A serine at the very end of the target chain, just beyond a helix and next to an aspartate, is the landmark of this site. The target is a DUF1450 domain-containing protein from Chloroflexota, possibly just one domain of it, and the binder is an antibody Fv. All structures and binding effects here are computed, and only experiments could confirm them.

Target sequence: MPKNSHKVKLALKYCGSCNPHVDLTRIARHLTKVAEARGDFQLVPLPEDGIDVVVILCGCPRACGNKAEVRARAGQSLLTAGESVNGRHVPEAHLPSTVEQELIKILDS

Starting design: VH: EVQLQESGPGLVKPSETLSLTCTVSGFSLTGYPVSWVRQPPGKGLEWLGVMTRSGTAYYNSVFKSRLTISKDNSKNQVSLKLSSVTAADTAVYYCARRSLSINAFDYWGQGTLVTVSS VL: DIVLTQSPDSLAVSLGERATINCRASESVYENGKNNLHWFQQKPGQPPKLLIYRASIRASGIPDRFSGSGSRTDFTLTISSLQAEDVAVYYCHQKNGGLQTFGGGTKVEIK

Predicted complex (target, then binder):
């Protein structure tokens, strides 16, 4: 029996850099590990069609990459901007797990 | 051709358990949450609860003590059980799927009337 | 729990005239970059049909006389030129996390 596997399409959008306050690669690596462990979502490049979620990764609070054209690329968006996720303050050490928790709420709601 | 179809007994006695099945085709239950929504005759829509992609259910707080929603991904079925029914539970029962990209119910079943009567 | 309050409860509009339906949410429905407020049309004996999703986007096959606007807590469905086939009950609907609610409905009739 083939496994029944619909995978949600997740894309990452890095802000063009201002002065980053946090390490965005830690967040991206964490999401890659979560995708491998869960198997129900996959990271896809931004040019791909049918993106369900975009995670906008900004190193500073200005959130320069949180533009309407970026949000329009996907059905839903998560914003991390400096030490925040969707406008809520999150210490840098907790950014990867907090982004994961917010993503899981989207996947499992 | 996405389809959802509700099935189950049309008549249930008071105090017993209402049990319905939503059978889906044209999509996978691993990709789409499915909700149960009911409509008493002449009244508005009531959201009862959802079966999520992962198998977790969320319930309307009014019904939470009496309601169980479950699924079987391999059979393409979502089940509803509502215990201790009364005449107030007489309604048309719908199942509806939500796509993550639009975040709205994009497909509904035809609905099935359940009457609670002695 | 987010309560959706629709107004008016019923509305009579002459053919070709504008119909306006309001939906107010007790809390913001903005989540994950989008207003998760949707509009459904229901005709007698039929399941609800999606008209507008995420406040303002017409679903496939919906005529452009239907439009939606608003954000966060205050939303409007507009039928710019009412036609006979638009006689129905209209519901707003929202999702917040795993919980969802419908408004009470607005019945639209020909005057």
């Amino acid at each position: 029996m083939p496994k029944n596997s619909h995978k949600v399409k997740l894309a990452l959008k890095y802000c063009g850099s201002c002065n980053p306050h946090v390490d965005l690669t830690r967040i991206a690596r964490h999401l890659t590990k979560v995708a491998e462990a869960r198997g129900d979502f996959q990271l896809v490049p931004l040019p791909e069609d049918g993106i369900d979620v975009v995670v906008i990764l900004c190193g500073c609070p200005r959130a320069c990459g949180n533009k309407a054209e970026v949000r329009a690329r996907a059905g839903q968006s998560l914003l991390t901007a400096g030490e925040s996720v969707n406008g809520r303050h999150v210490p840098e050490a907790h950014l990867p797990s907090t982004v994961e928790q917010e993503l899981i709420k989207i996947l499992d709601s | 051709e996405v389809q959802l179809q509700e099935s189950g007994p049309g008549l249930v006695k008071p105090s017993e358990t209402l049990s319905l099945t939503c059978t889906v085709s044209g999509f996978s239950l691993t990709g789409y949450p499915v909700s149960w929504v009911r409509q008493p005759p002449g009244k508005g829509l009531e959201w009862l609860g959802v079966m999520t992609r992962s198998g977790t259910a969320y319930y309307n707080s009014v019904f939470k003590s009496r309601l169980t929603i479950s699924k079987d991904n391999s059979k393409n079925q979502v089940s509803l059980k509502l215990s201790s029914v009364t005449a107030a539970d007489t309604a048309v029962y719908y199942c509806a799927r939500r796509s993550l990209s639009i975040n709205a119910f994009d497909y509904w079943g035809q609905g099935t009337l359940v009457t609670v009567s002695s | 729990d987010i309560v959706l309050t629709q107004s008016p409860d019923s509305l009579a509009v002459s053919l070709g005239e504008r119909a306006t339906i309001n939906c107010r949410a007790s809390e913001s429905v903005y989540e994950n970059g989008k207003n998760n407020l949707h509009w459904f049309q229901q005709k007698p004996g039929q399941p609800p049909k999606l008209l507008i999703y995420r406040a303002s986007i017409r679903a496939s096959g919906i005529p452009d006389r239907f439009s939606g606007s608003g954000s966060r807590t205050d939303f409007t469905l507009t039928i710019s030129s009412l036609q006979a086939e638009d006689v129905a009950v209209y519901y707003c609907h929202q999702k917040n996390g795993g919980l969802q609610t419908f408004g009470g409905g607005t019945k639209v009739e020909i005057k």

H: and L: mark the antibody's heavy and light chains, each numbered sequentially. Residues without a prefix, such as the histidine H6, belong to the target. At the start, the heavy chain meets H6, V8, D40 and the end of the target, L107 to S109. The light chain reaches A74, G75, S77, N86, I106 and S109. Each step is compared with the baseline, the best design so far.

Q: What does H:R98->F do in CDR-H3?

A: It is predicted to weaken binding sharply. The arginine hydrogen-bonds to the backbone of S109, which a phenyl ring cannot do. The variant has no reliable modelled position on the target, so the importance of that bond is an inference. The baseline stays.

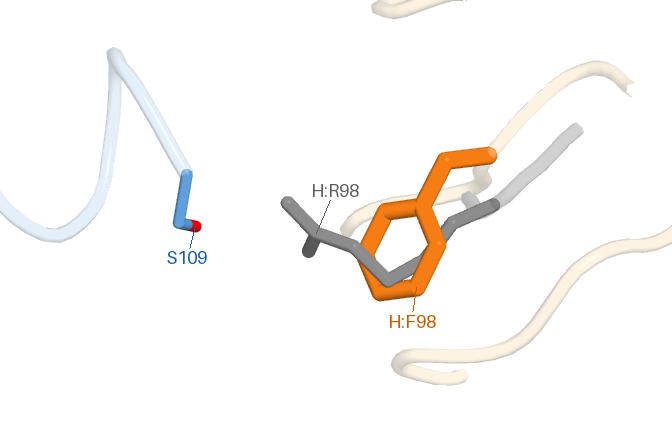
H:R98->F beside S109, with the old side chain gray, the new one orange and target residues blue. Only one of the repeated predictions is pictured each time, with dashes for its possible hydrogen bonds; the discussion ignores those that don't recur across predictions.

Q: How does H:G31->S + H:Y32->G fare in CDR-H1?

A: The pair comes out far behind in the prediction and is dropped. H:Y32 rests against H6, while H:G31 only grazes it. Glycine at H:32 removes an aromatic surface and may loosen the loop. With no dependable structure for the complex, the blame cannot be divided.

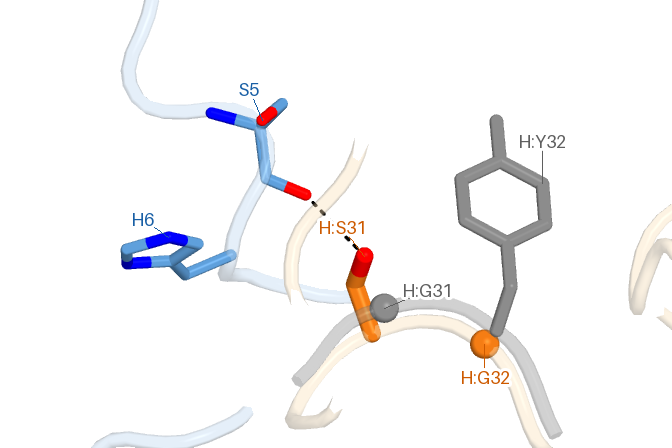
H:G31->S + H:Y32->G near S5 and H6.

Q: What follows from H:L100->P + L:N32->S?

A: The modelled interaction gets much weaker, and the baseline holds. H:L100 lies against V8. L:N32, in CDR-L1, pairs backbones with S77, hydrogen-bonds to N86 and leans on I106. Proline could distort CDR-H3 and serine may be too short to reach N86, but the variant's placement is too uncertain to tell.

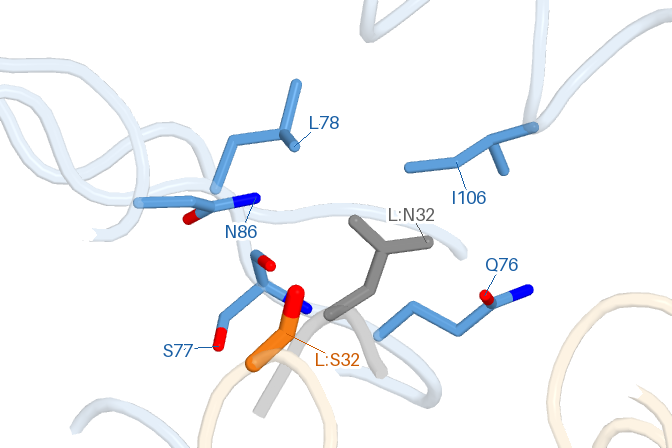
L:N32->S, with the variant laid onto the earlier design's pose, among Q76, S77, N86 and I106.

Q: What about H:R98->K + L:R54->K?

A: This step ranks far lower and is discarded. The arginines bond to the backbone of S109 and G75, respectively. Lysine keeps the charge but lacks arginine's broad, forked set of hydrogen-bond donors. Charge alone seems insufficient at one or both positions, although no trustworthy complex emerges to show which.

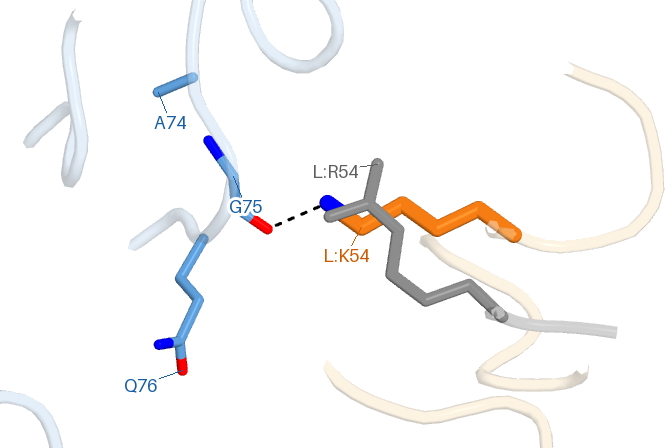
L:R54->K near A74, G75 and Q76.

Q: What happens with H:L100->Y?

A: The prediction puts it behind, so leucine stays. Tyrosine keeps the contact with V8, extends to D52 and L107, and hydrogen-bonds to the L107 backbone. H:R53 also settles against D40. These added contacts do not explain the setback.

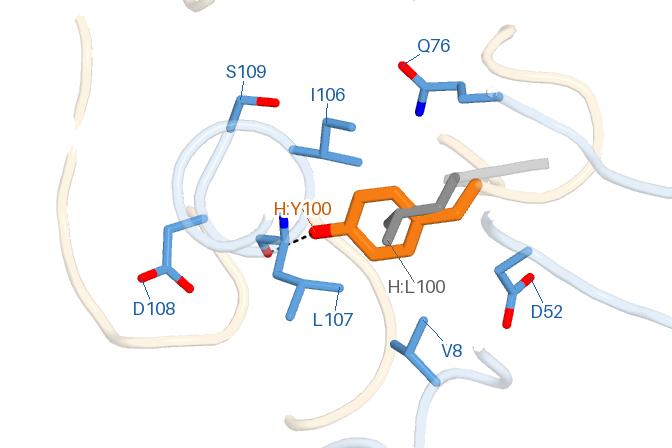
H:L100->Y among V8, D52 and L107.

Q: Where does H:Y58->R lead in CDR-H2?

A: It is predicted to strengthen binding and becomes the baseline. Tyrosine only brushes D108 and S109, whereas arginine forms a salt bridge with D108 and a hydrogen bond to its backbone. A positive charge beside this acidic end of the target probably accounts for the gain. It comes even though H:Y32 leaves H6, H:L100 leaves V8 and L:K95 loses its bond to S109.

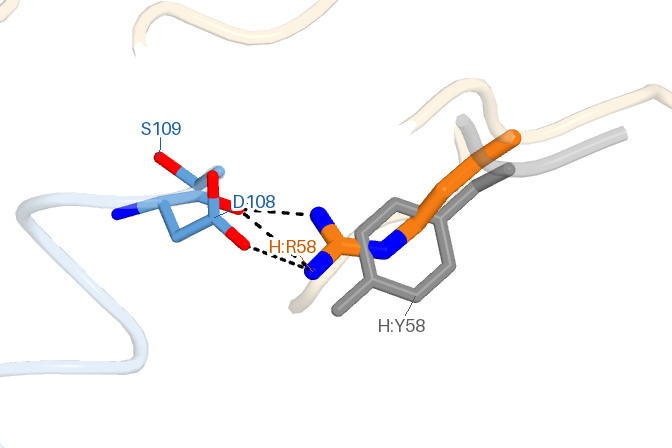
H:Y58->R beside D108 and S109.

Q: What is the effect of H:L100->F + L:K34->Q + L:G98->Y?

A: The modelled interaction gets stronger, and all three changes are carried forward. H:L100 has a backbone hydrogen bond to Q76 in the baseline; phenylalanine instead nestles against V8, D52 and L107, a partly greasy patch suited to a ring. L:Q34 preserves the lysine's bonds to the R71 and A74 backbones and its contact with G75, so those need no positive charge. L:Y98 just reaches S109, where glycine has no lasting contact.

Nearby, H:S101 gains a backbone pairing with G75 as L:R54 loses its bond there, and H:N103 and L:N32 close in on Q76. No single change can claim the credit.

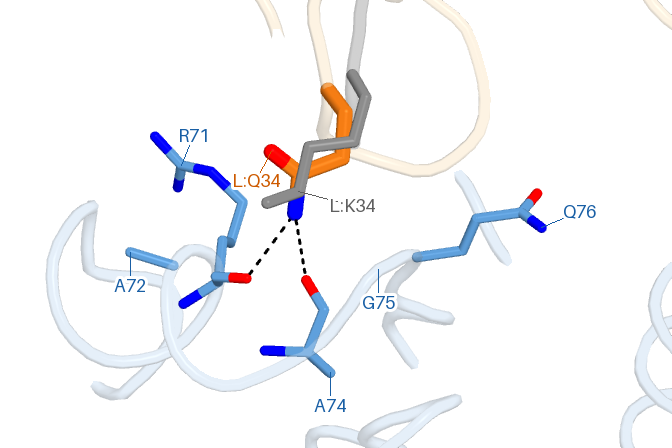
L:K34->Q alongside R71, A74 and G75.

Q: How does H:S28->K + H:N103->R + L:Y98->F compare?

A: It ranks lower and is set aside. H:28 remains at the fringe of H6. H:R103 keeps the asparagine's contact with Q76 and adds a bond to the G75 backbone, and L:F98 sits closer against S109. L:R54 and L:K95 gain contacts too. However, L:N32 loses hydrogen bonds to S77 and N86, and H:T52 slips off S109. Those losses may outweigh the gains.

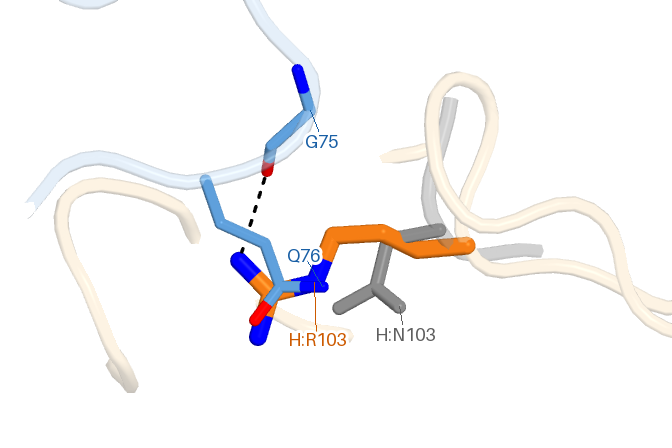
H:N103->R beside G75 and Q76.

Q: What comes of H:A57->T + H:F100->Y?

A: Predicted binding is about the same, and the baseline is kept. Neither residue at H:57 engages the target steadily. H:Y100 stays against D52 and L107, giving up V8 while bonding to the backbones of L107 and S109. The trade may be roughly even. As in the earlier tyrosine variant, extra hydrogen bonding brings no evident advantage.

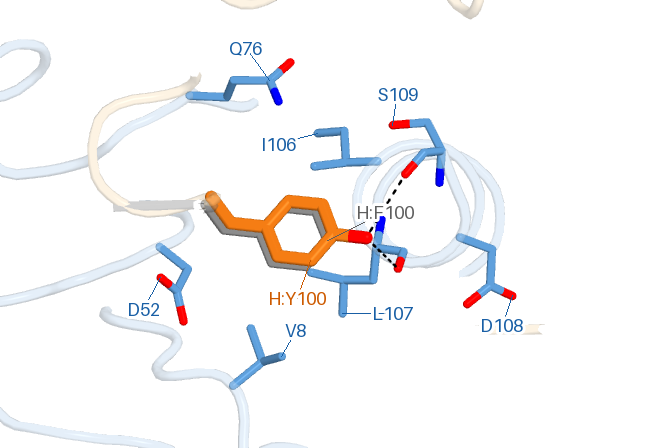
H:F100->Y among V8, D52, L107 and S109.

Q: What do L:G33->F + L:K95->R do together?

A: They are predicted to weaken binding and are not kept. Glycine skims R71 and S77, while phenylalanine presses against both and L79. L:95 remains marginal, near S109 and now Q76. Meanwhile L:N32 loses its Q76 contact and a backbone bond to S77, suggesting that the bulky ring displaces its neighbour.

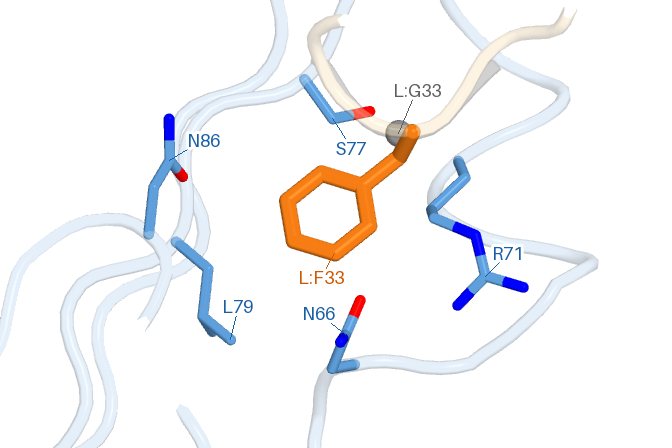
L:G33->F near R71, S77 and L79.

Q: How does H:P33->Q + L:Y98->S turn out?

A: The modelled interaction becomes far weaker, leaving the baseline in place. H:Q33 bonds to the backbone of S109, which the proline hardly reaches, and L:S98 gives up the tyrosine's light touch there. H:T52 loses contact with S109 and H:R98 loses a hydrogen bond to it. The new bond appears a poor exchange for the existing arrangement.

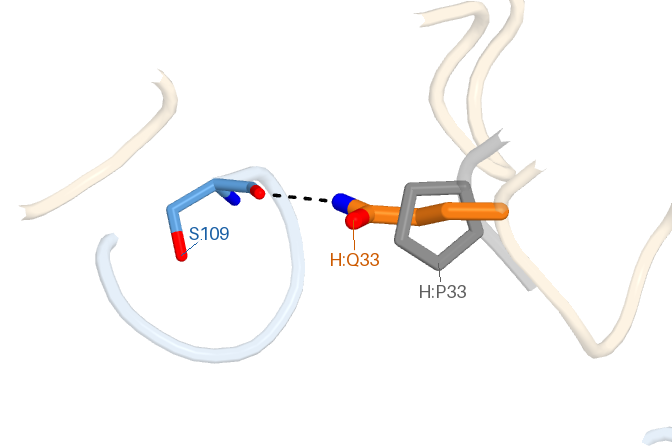
H:P33->Q beside S109.

Q: What is the result of H:G31->N + H:T52->H + H:R53->I?

A: The trio ranks much lower and is dropped. H:N31 gains a bond to the H6 backbone, H:H52 adds one to the D108 backbone while keeping the threonine's contacts, and L:K95 moves against S109. But H:R53 forms salt bridges with D40 and D108, bonds to the L107 backbone and lies along V8, whereas isoleucine only rests on L107. H:R98 again loses a bond to S109. The missing salt bridges are a plausible cause, though not an isolated one.

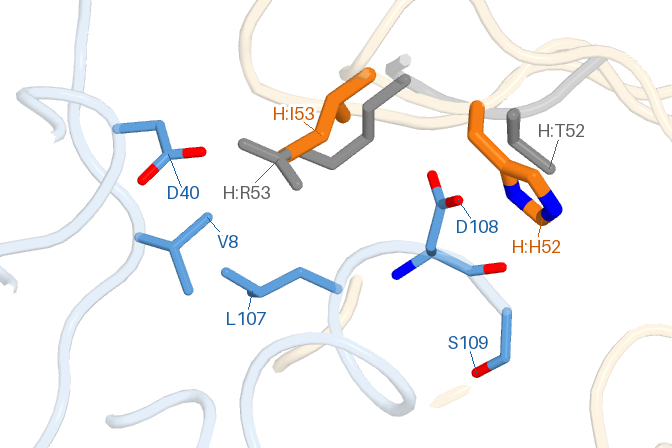
H:R53->I + H:T52->H near V8, D40, L107, D108 and S109.

Q: And H:P33->L + L:R54->K?

A: This pair comes out behind in the prediction, so the baseline stands. Leucine makes fuller contact with S109 than proline does. At L:54, bonds to the A72 and A74 backbones give way to one with G75. H:T52 and H:S54 gain bonds to D108, but H:S101 loses its pairing with G75, and H:T52 and H:R98 each lose a contact with S109. Both replacements of H:P33 accompany these losses at S109, hinting that they crowd it.

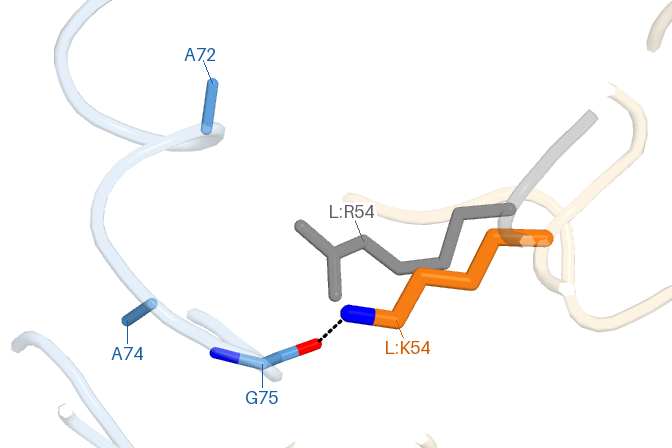
L:R54->K near A72, A74 and G75.

Q: What does H:S101->N do?

A: The ranking is essentially unchanged, and serine is retained. Both residues touch D52 and use their backbones to bond with D52 and G75; only serine rests against G50. The hydrogen bonds here come from the main chain, which probably explains the tolerance.

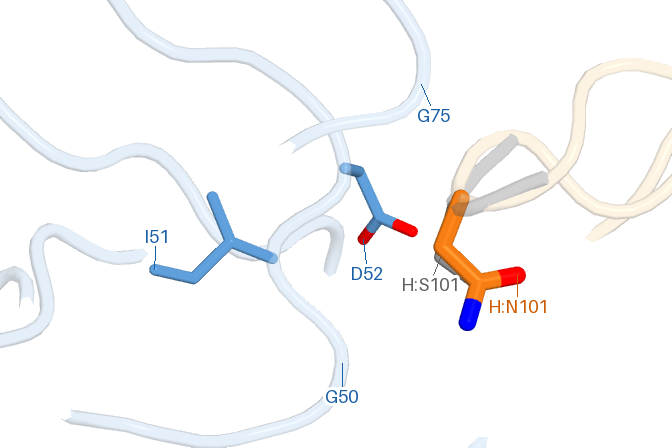
H:S101->N near G50, D52 and G75.

Q: How does H:R53->K + H:F105->I fare?

A: It comes out ahead in the prediction and becomes the baseline. Lysine keeps the D40 salt bridge and the contacts with V8 and L107, and still sits near the like-charged R38. It gives up the D108 salt bridge and the L107 backbone bond. H:105 has no steady target contact before or after, but nearby H:N103 now meets G75 and hydrogen-bonds to Q76. An indirect adjustment of CDR-H3 is possible, though the two changes cannot be separated.

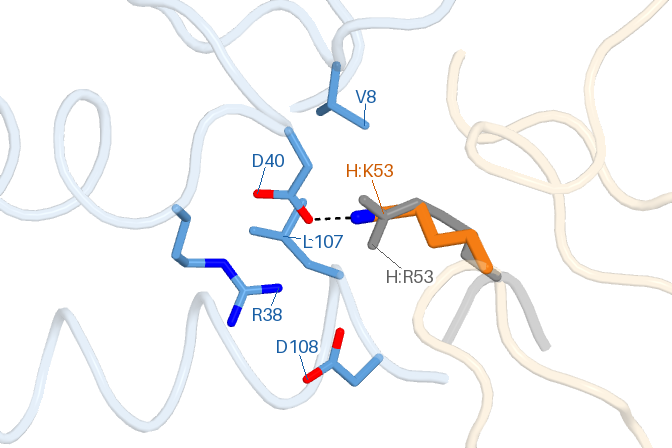
H:R53->K among V8, R38, D40, L107 and D108.

The best design overall carries H:R53->K + H:Y58->R + H:L100->F + H:F105->I + L:K34->Q + L:G98->Y. Its predicted binding ranks far above that of the start, and its modelled interface is confident.

Final design: VH: EVQLQESGPGLVKPSETLSLTCTVSGFSLTGYPVSWVRQPPGKGLEWLGVMTKSGTARYNSVFKSRLTISKDNSKNQVSLKLSSVTAADTAVYYCARRSFSINAIDYWGQGTLVTVSS VL: DIVLTQSPDSLAVSLGERATINCRASESVYENGQNNLHWFQQKPGQPPKLLIYRASIRASGIPDRFSGSGSRTDFTLTISSLQAEDVAVYYCHQKNGYLQTFGGGTKVEIK

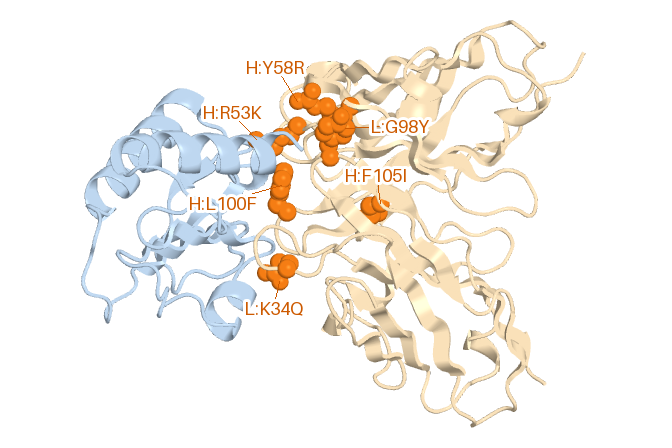
The whole final complex, with the target pale blue, the binder pale orange and side chains that differ from the start as orange spheres.

The predictions favor a binder that surrounds the end of the target, with arginine at H:98 bonding to S109 and H:T52 and H:S54 beside D108. They favor a long, positive side chain at H:53 for D40. Arginine is also favored at H:58, although its D108 salt bridge is not among the final model's contacts. The V8, I106 and L107 patch appears to suit an aromatic ring at H:100, with no need for a hydroxyl.

Along R71 to S77, the predictions favor hydrogen-bonding partners: the backbone of H:S101 and the neutral amides H:N103, L:N32 and L:Q34. They argue against replacing H:R98 and, less directly, against replacing H:P33 or L:R54, removing the charge at H:53 or adding bulk at L:33. Above all, they disfavor new contacts made at the expense of the existing hydrogen bonds around S109 and S77.